# Mutating a nanobody against holo-[acyl-carrier-protein] synthase

A leucine on a helix of the target, holo-[acyl-carrier-protein] synthase from Betaproteobacteria, lay at the center of the starting nanobody's footprint, with tryptophans and charged residues nearby. All structures and binding changes described here came from computational prediction, with no laboratory measurement. Residues are numbered sequentially along each chain, without an antibody numbering scheme.

Target: MIVGIGVDVIAVARIERVWWRSGQRFARHILSDEELAQFLGQNNPARWLAKRWAAKEAFAKAVGTGMRAPLKWHAITVGHDAHGRPVLGFSPMVRAWLHRRGVAECHLSITDERELACAFVVLEAGEEPVHVA

Starting nanobody: QVQLQESGGGLVQPGGSLTLSCAASGYTDDLDIMGWFRQAPGKENEGVAAILLDDGYTTYADSVKGRFTISRDNAKDTVYLRMNSLKPEDTAIYYCASMYMHEEYFKARQYWGQGTQVTVSS

Backbone model:
Amino acid sequence: MIVGIGVDVIAVARIERVWWRSGQRFARHILSDEELAQFLGQNNPARWLAKRWAAKEAFAKAVGTGMRAPLKWHAITVGHDAHGRPVLGFSPMVRAWLHRRGVAECHLSITDERELACAFVVLEAGEEPVHVA
Amino acid sequence: QVQLQESGGGLVQPGGSLTLSCAASGYTDDLDIMGWFRQAPGKENEGVAAILLDDGYTTYADSVKGRFTISRDNAKDTVYLRMNSLKPEDTAIYYCASMYMHEEYFKARQYWGQGTQVTVSS
Repeated sequence: MIVGIGVDVIAVARIERVWWRSGQRFARHILSDEELAQFLGQNNPARWLAKRWAAKEAFAKAVGTGMRAPLKWHAITVGHDAHGRPVLGFSPMVRAWLHRRGVAECHLSITDERELACAFVVLEAGEEPVHVA
Repeated sequence: QVQLQESGGGLVQPGGSLTLSCAASGYTDDLDIMGWFRQAPGKENEGVAAILLDDGYTTYADSVKGRFTISRDNAKDTVYLRMNSLKPEDTAIYYCASMYMHEEYFKARQYWGQGTQVTVSS
């Protein structure tokens, strides 16, 4: 059962402007430690950051709480599976929090054009009963 | 304009330790990030550790957290990777990398070393 959907679109130029003002502090704020370790190798860092921004914002919209505790930008990781597909990862605290909210699976799709990044998130409940109250 | 030279690779037994060095030369004043990548045969290049040169913040891939430590010597433009508790899966060519970002245009320039082989074998 789908329990949440979120989408976000962001202009790469907006990420570029934030980088000019904040530099490494912006990347450190948005990226998990795992992502920051990979960031150095990115040929197009603005596009790479924009995709992660869009993914995390889409996730926050799908959950419906926004980026409020326990959700923080750097507690969410955008990784890839063995087939190169983007996947969401979470800190242990956020993972436990999602479980308590009945979220069993998170699905992520990311696309980008020259000037835009777009991400789409779907949250699914498990086969376990969901409280109707 | 920036040249990176790695050293310290070699053959080590599982559980052992190595320290890699990366000396940067050329126009190094503008570098924003330095770090280490590795590539095992037939596998994708993987970020291992990075240090932000602005404030010294360090970050690690999950696969090496608690075992590897990145550090720097600003006076020598040198970055180190201390690797403890080495495992066979740590076998790879390790590359030093750096990134310079133009503040006005958000364009990255990356510099890579030639790599140093680390082999962890029984």

## Trial 1: L52Y and A108P

The binder's Leu52 (CDR2) packed on target Gln24 and Arg28, and its Ala108 (CDR3) on target Pro45. Together, the mutations were predicted to stabilize the complex and were carried forward. Both new residues kept those partners, while binder Asp54 gained a salt bridge to Arg28 and binder Asp32 lost its hydrogen bonds to Gln24. Proline may have stiffened CDR3, but neither mutation was tested alone.

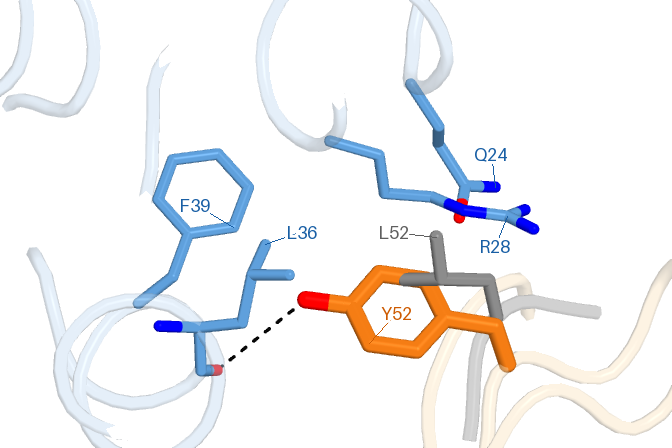
L52Y near target Gln24, Arg28, Leu36 and Phe39, with the old side chain gray, the new one orange and target residues blue. In every panel, a dashed line is a polar contact in that particular model; the text counts only contacts that most of the models share.

## Trial 2: S98N

Ser98, in the binder's CDR3, only grazed target Leu40. Asparagine was predicted to be strongly deleterious and was discarded. No reliable binding mode emerged, and so faint an original contact did not explain why.

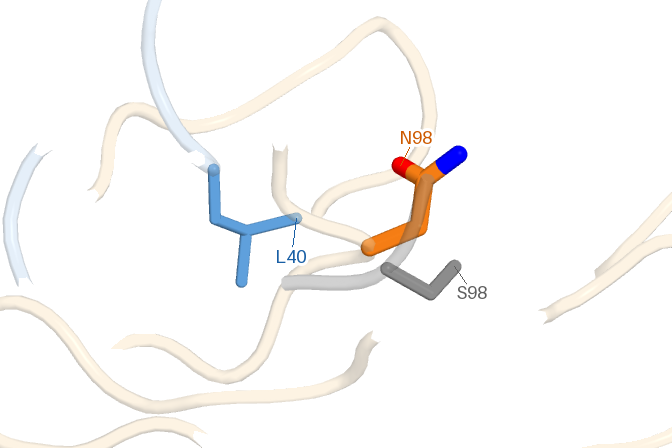
S98N near target Leu40, overlaid on the earlier pose.

## Trial 3: M99V and E103F

In the binder's CDR3, Met99 rested on target Leu40 and Glu103 brushed target Trp20. The double mutant was far less likely to bind, by the model, and was dropped. Its placement was uncertain. Valine may have been too short to cover Leu40, although E103F could equally have been responsible.

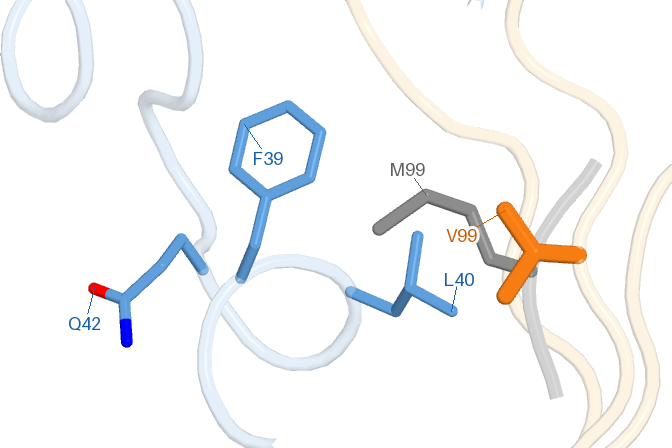
M99V near target Phe39, Leu40 and Gln42.

## Trial 4: D32Y and G35M

The binder's CDR1 residues Asp32 and Gly35 lightly touched target Gln24 and Leu40, respectively. This pair was computed to be highly unfavorable and was not kept. The model could not dock the variant with confidence, perhaps because one or both larger side chains lacked room.

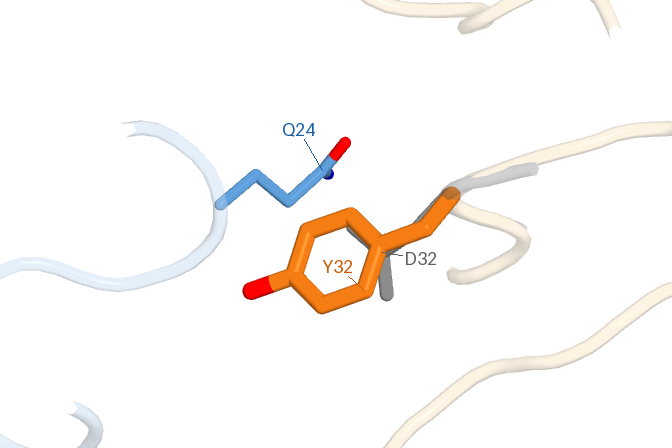
D32Y near target Gln24, overlaid on the earlier pose.

## Trial 5: M99W and P108M

Binder Met99 and Pro108 lay against target Leu40 and Pro45, respectively. Replacing both was predicted to destabilize the complex severely, so they were retained. No dependable pose was found. Crowding by tryptophan and loss of proline's rigidity were both plausible causes.

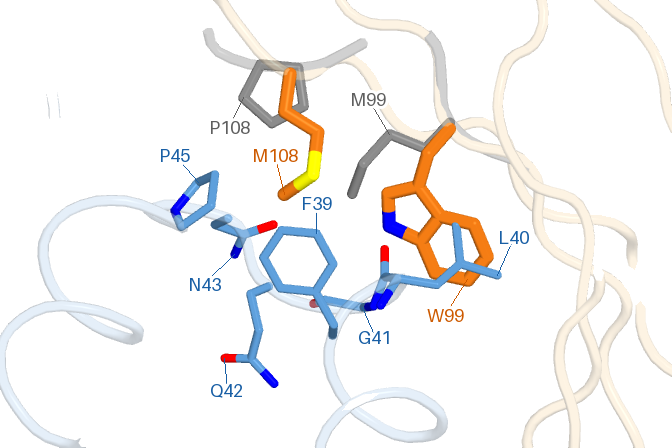
P108M and M99W near target Phe39, Leu40 and Pro45, overlaid on the earlier pose.

## Trial 6: Y52T and S98A

Binder Tyr52 packed on target Gln24 and Arg28, while Ser98 sat at the edge of target Leu40. The mutations were predicted to impair binding greatly and were set aside. The resulting pose was unreliable. Threonine may have offered too little packing surface, but the earlier S98N result also cast suspicion on losing the serine.

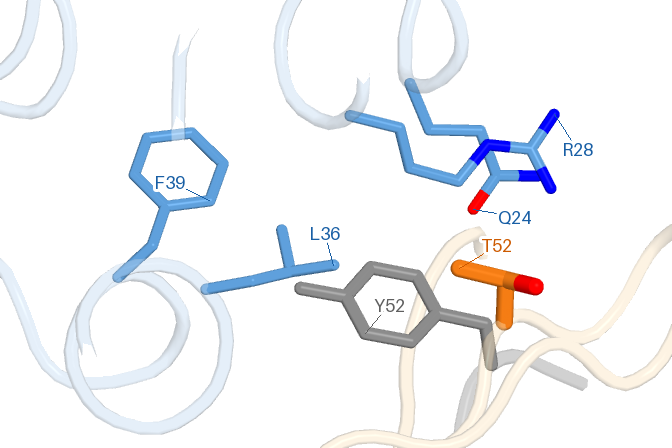
Y52T near target Gln24, Arg28, Leu36 and Phe39.

## Trial 7: P108E

This trial changed only binder Pro108, which packed on target Pro45. Glutamate was computed to be very unfavorable and was rejected. The variant had no well-defined pose. A flexible, charged side chain probably substituted poorly for a rigid ring against this nonpolar neighbor.

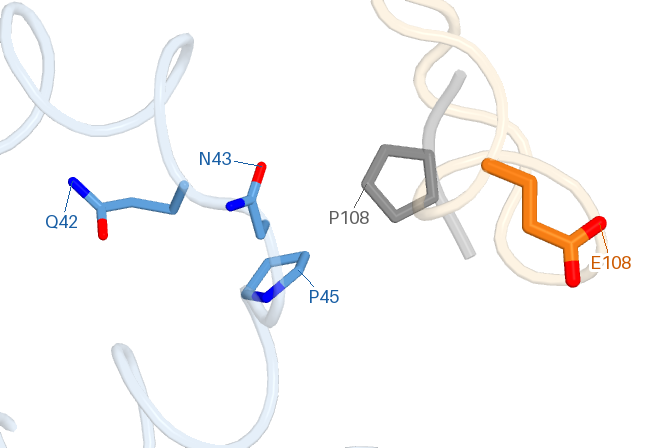
P108E near target Gln42, Asn43 and Pro45, overlaid on the earlier pose.

## Trial 8: P108R

The same binder proline, facing target Pro45, was next replaced with arginine. Binding was predicted to be impaired, though less than with glutamate, and proline stayed. Arg108 still packed on Pro45 and hydrogen-bonded to the backbone of target Gln42. However, the binder lost the packing of Ile33 on Phe39 and Ala97 on Leu40, as well as the Asp54 salt bridge, suggesting that the interface had shifted.

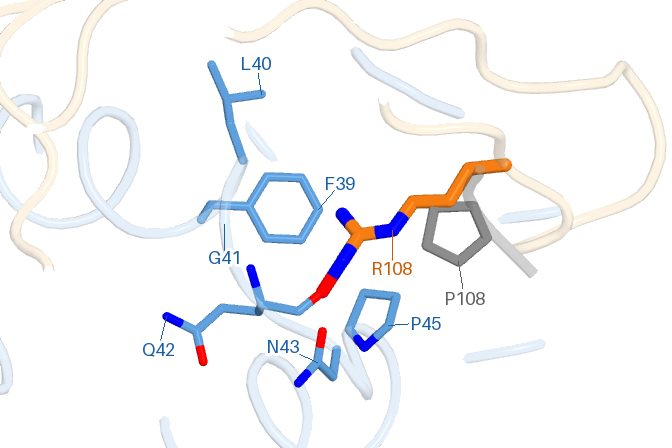
P108R near target Phe39, Leu40, Gln42 and Pro45.

## Trial 9: D32F, Y52L, Y57E and T59N

Binder Asp32 grazed target Gln24, and Tyr52 packed on Gln24 and Arg28. Further along CDR2, Tyr57 lay on Arg28 and Thr59 on Leu36, and both hydrogen-bonded to target Asp33. The set was predicted to be strongly deleterious and was abandoned. No credible pose remained. Glu57 may have been repelled by Asp33, but the individual effects could not be separated.

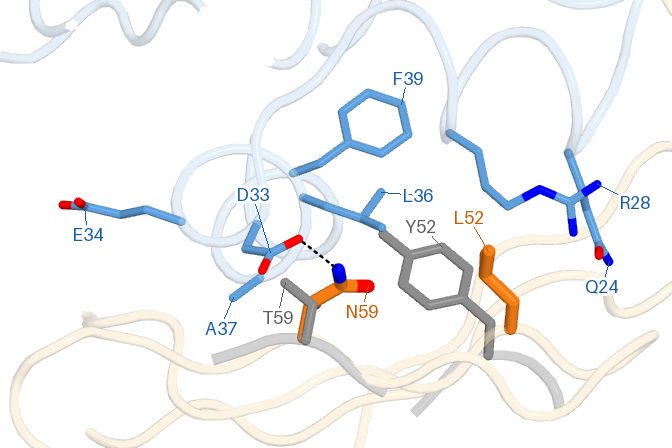
Y52L and T59N near target Gln24, Arg28, Asp33 and Leu36.

## Trial 10: Y52W

Binder Tyr52, lying against target Gln24 and Arg28, was enlarged to tryptophan. The mutation was predicted to be neutral, and the best design so far kept tyrosine. The larger ring also reached target Leu36 and Phe39, but the Asp54 salt bridge and Tyr57's hydrogen bond to Asp33 disappeared. These gains and losses may have canceled.

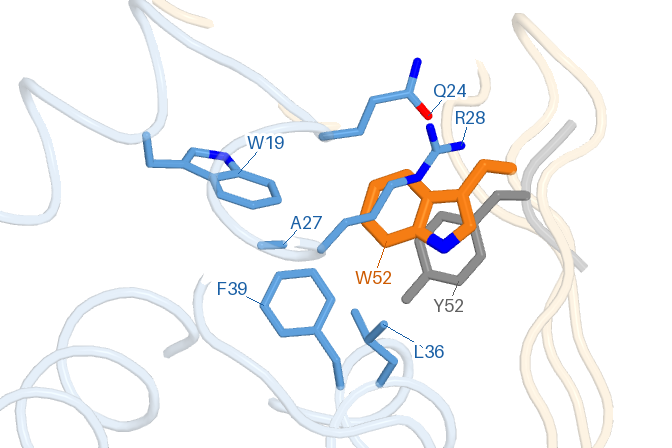
Y52W near target Gln24, Arg28, Leu36 and Phe39.

## Trial 11: D54L

Asp54, in the binder's CDR2, formed a salt bridge with target Arg28. Leucine was predicted to improve binding and was adopted. It touched target Gln24 and Arg25 only lightly, but binder Tyr52 now packed on Leu36 and binder Tyr105 on Trp20. The bridge may have been dispensable because binder Asp55 already paired with Arg28, and removing it may have let the binder settle more closely.

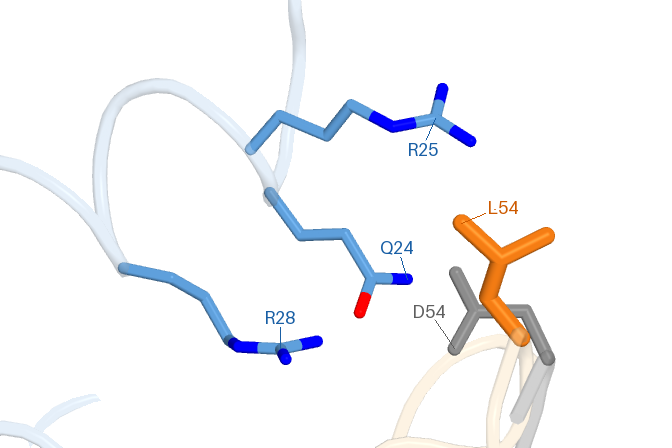
D54L near target Gln24, Arg25 and Arg28.

## Trial 12: I33L

Ile33, in the binder's CDR1, packed on target Phe39 and Leu40. Its isomer leucine made the design much less likely to bind, by the model, and was not retained. Leu33 lost contact with Phe39. Binder Tyr52 also lost a hydrogen bond to the Leu36 backbone, and Tyr105 left Trp20. Side-chain shape apparently mattered here beyond hydrophobicity.

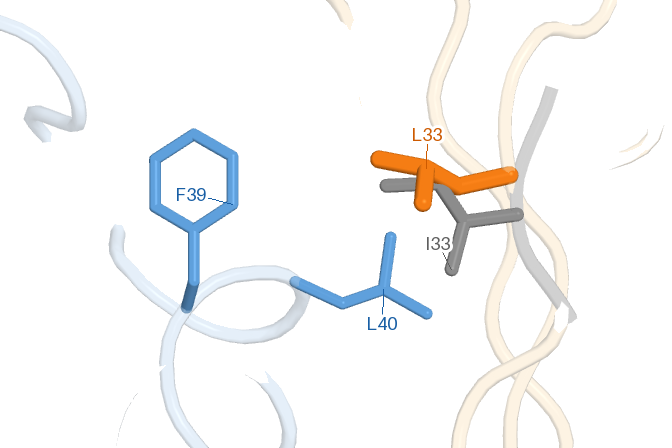
I33L near target Phe39 and Leu40.

## Trial 13: Y52L, M99I, M101R and Q110R

Binder Tyr52 contacted target Gln24, Arg28 and Leu36. In CDR3, Met99 packed on target Leu40 and Met101 on Trp19, while Gln110 hydrogen-bonded to the backbone of Leu40 and Gln42. The combination was predicted to be beneficial and became the best design so far.

The restored Leu52 kept Gln24 and Arg28, and Ile99 packed among Trp19, Phe39, Leu40 and Pro45. Arg101 hydrogen-bonded to Trp19 through its own backbone and also bonded to the backbone of Trp20 and Arg21. Arg110 bonded to Asn43 and the backbone of Leu40 and Gly41. Binder Asp32 re-engaged Gln24, although binder Lys65 lost its salt bridge to Asp33 and Tyr105 left Trp20. Fuller nonpolar packing and arginines capping helix ends could explain the gain, but no mutation could be credited individually.

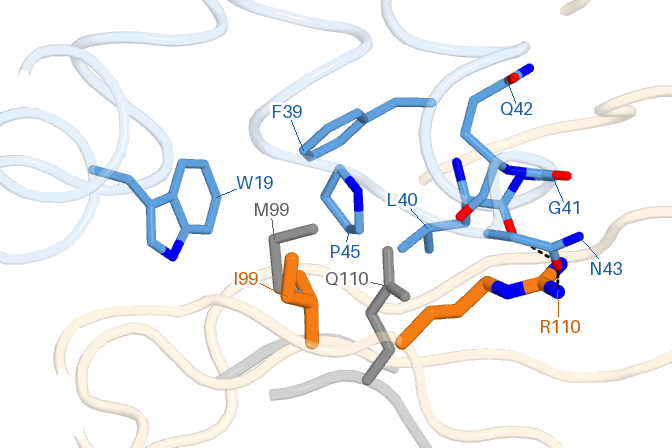
Q110R and M99I near target Trp19, Phe39, Leu40, Asn43 and Pro45, with the old binder overlaid on the new pose.

## Trial 14: A97F and P108Q

Binder Ala97 (CDR3) packed on target Leu40, and Pro108 by now touched target Glu16, Trp19, Pro45 and Ala46. These mutations were predicted to destabilize the complex sharply and were discarded. The model gave no trustworthy placement. Phenylalanine may have crowded Leu40, or losing proline may again have been costly.

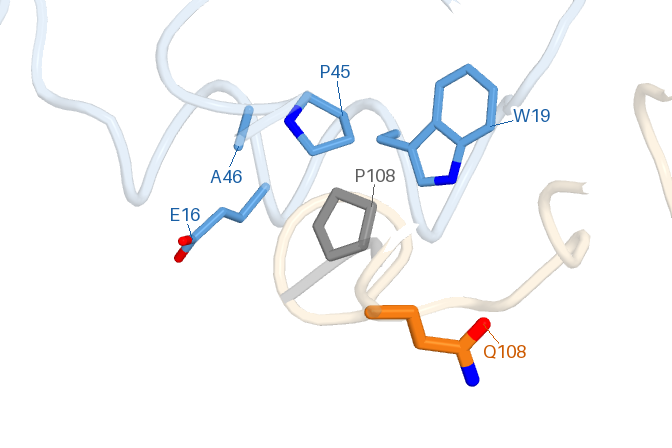
P108Q near target Glu16, Trp19, Pro45 and Ala46, overlaid on the earlier pose.

## Trial 15: I33F and T59I

Binder Ile33 packed on target Trp19, Gln24, Phe39 and Leu40. Thr59 lay on target Asp33 and Leu36 and hydrogen-bonded to the Ala37 backbone. The pair was computed to be highly unfavorable and was rejected. Phe33 additionally reached Ala27 and Leu36, while Ile59 packed on Ala37 without the hydrogen bond. A strained aromatic fit or the missing hydroxyl may have outweighed the extra packing.

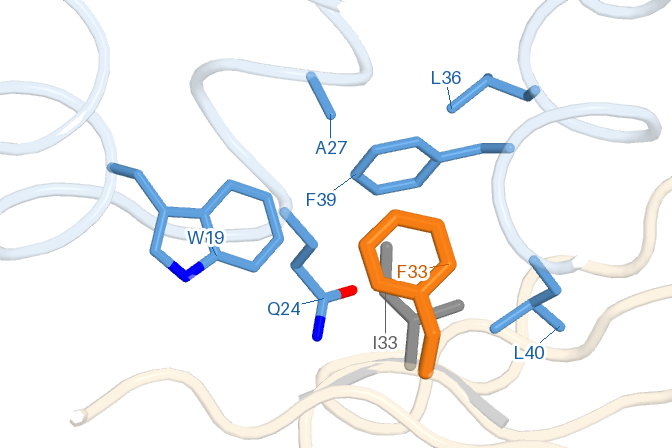
I33F near target Trp19, Gln24, Ala27, Leu36, Phe39 and Leu40.

## The resulting design

The best design overall came from trial 13 and differed from the start by D54L, M99I, M101R, A108P and Q110R. It had a confidently modelled interface and was far more likely to bind, by the model, than the starting nanobody.

Final nanobody: QVQLQESGGGLVQPGGSLTLSCAASGYTDDLDIMGWFRQAPGKENEGVAAILLLDGYTTYADSVKGRFTISRDNAKDTVYLRMNSLKPEDTAIYYCASIYRHEEYFKPRRYWGQGTQVTVSS

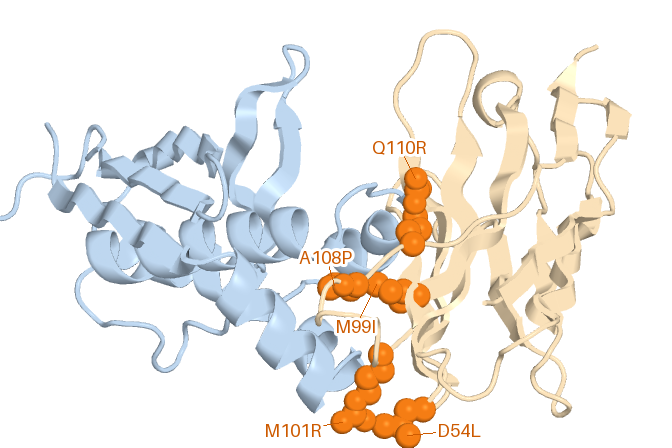
The final complex, with the target pale blue, the binder pale orange and side chains that differ from the start as orange spheres.

## What the target wants from a binder

The predictions favored closely fitted aliphatic side chains over the target's Trp19, Phe39, Leu40 and Pro45. The binder supplied isoleucine at 33 and 99, alanine at 97 and proline at 108. Near target Gln24 and Arg28, position 52 accommodated leucine, tyrosine or tryptophan, and position 54 did better with leucine than aspartate.

Around this core, the favored design paired binder Asp55 with Arg28 and Lys107 with Glu16. Binder Asp32, Tyr57 and Thr59 hydrogen-bonded to Gln24, Asp33 and Ala37, respectively, and arginines at 101 and 110 reached the target's backbone, though none of these polar contacts was tested alone.

The predictions argued against leucine at 33, asparagine at 98 and charged replacements for Pro108. They also disfavored bulky residues at 32, 33, 35 and 97 and tryptophan at 99, although that evidence came only from combined mutations.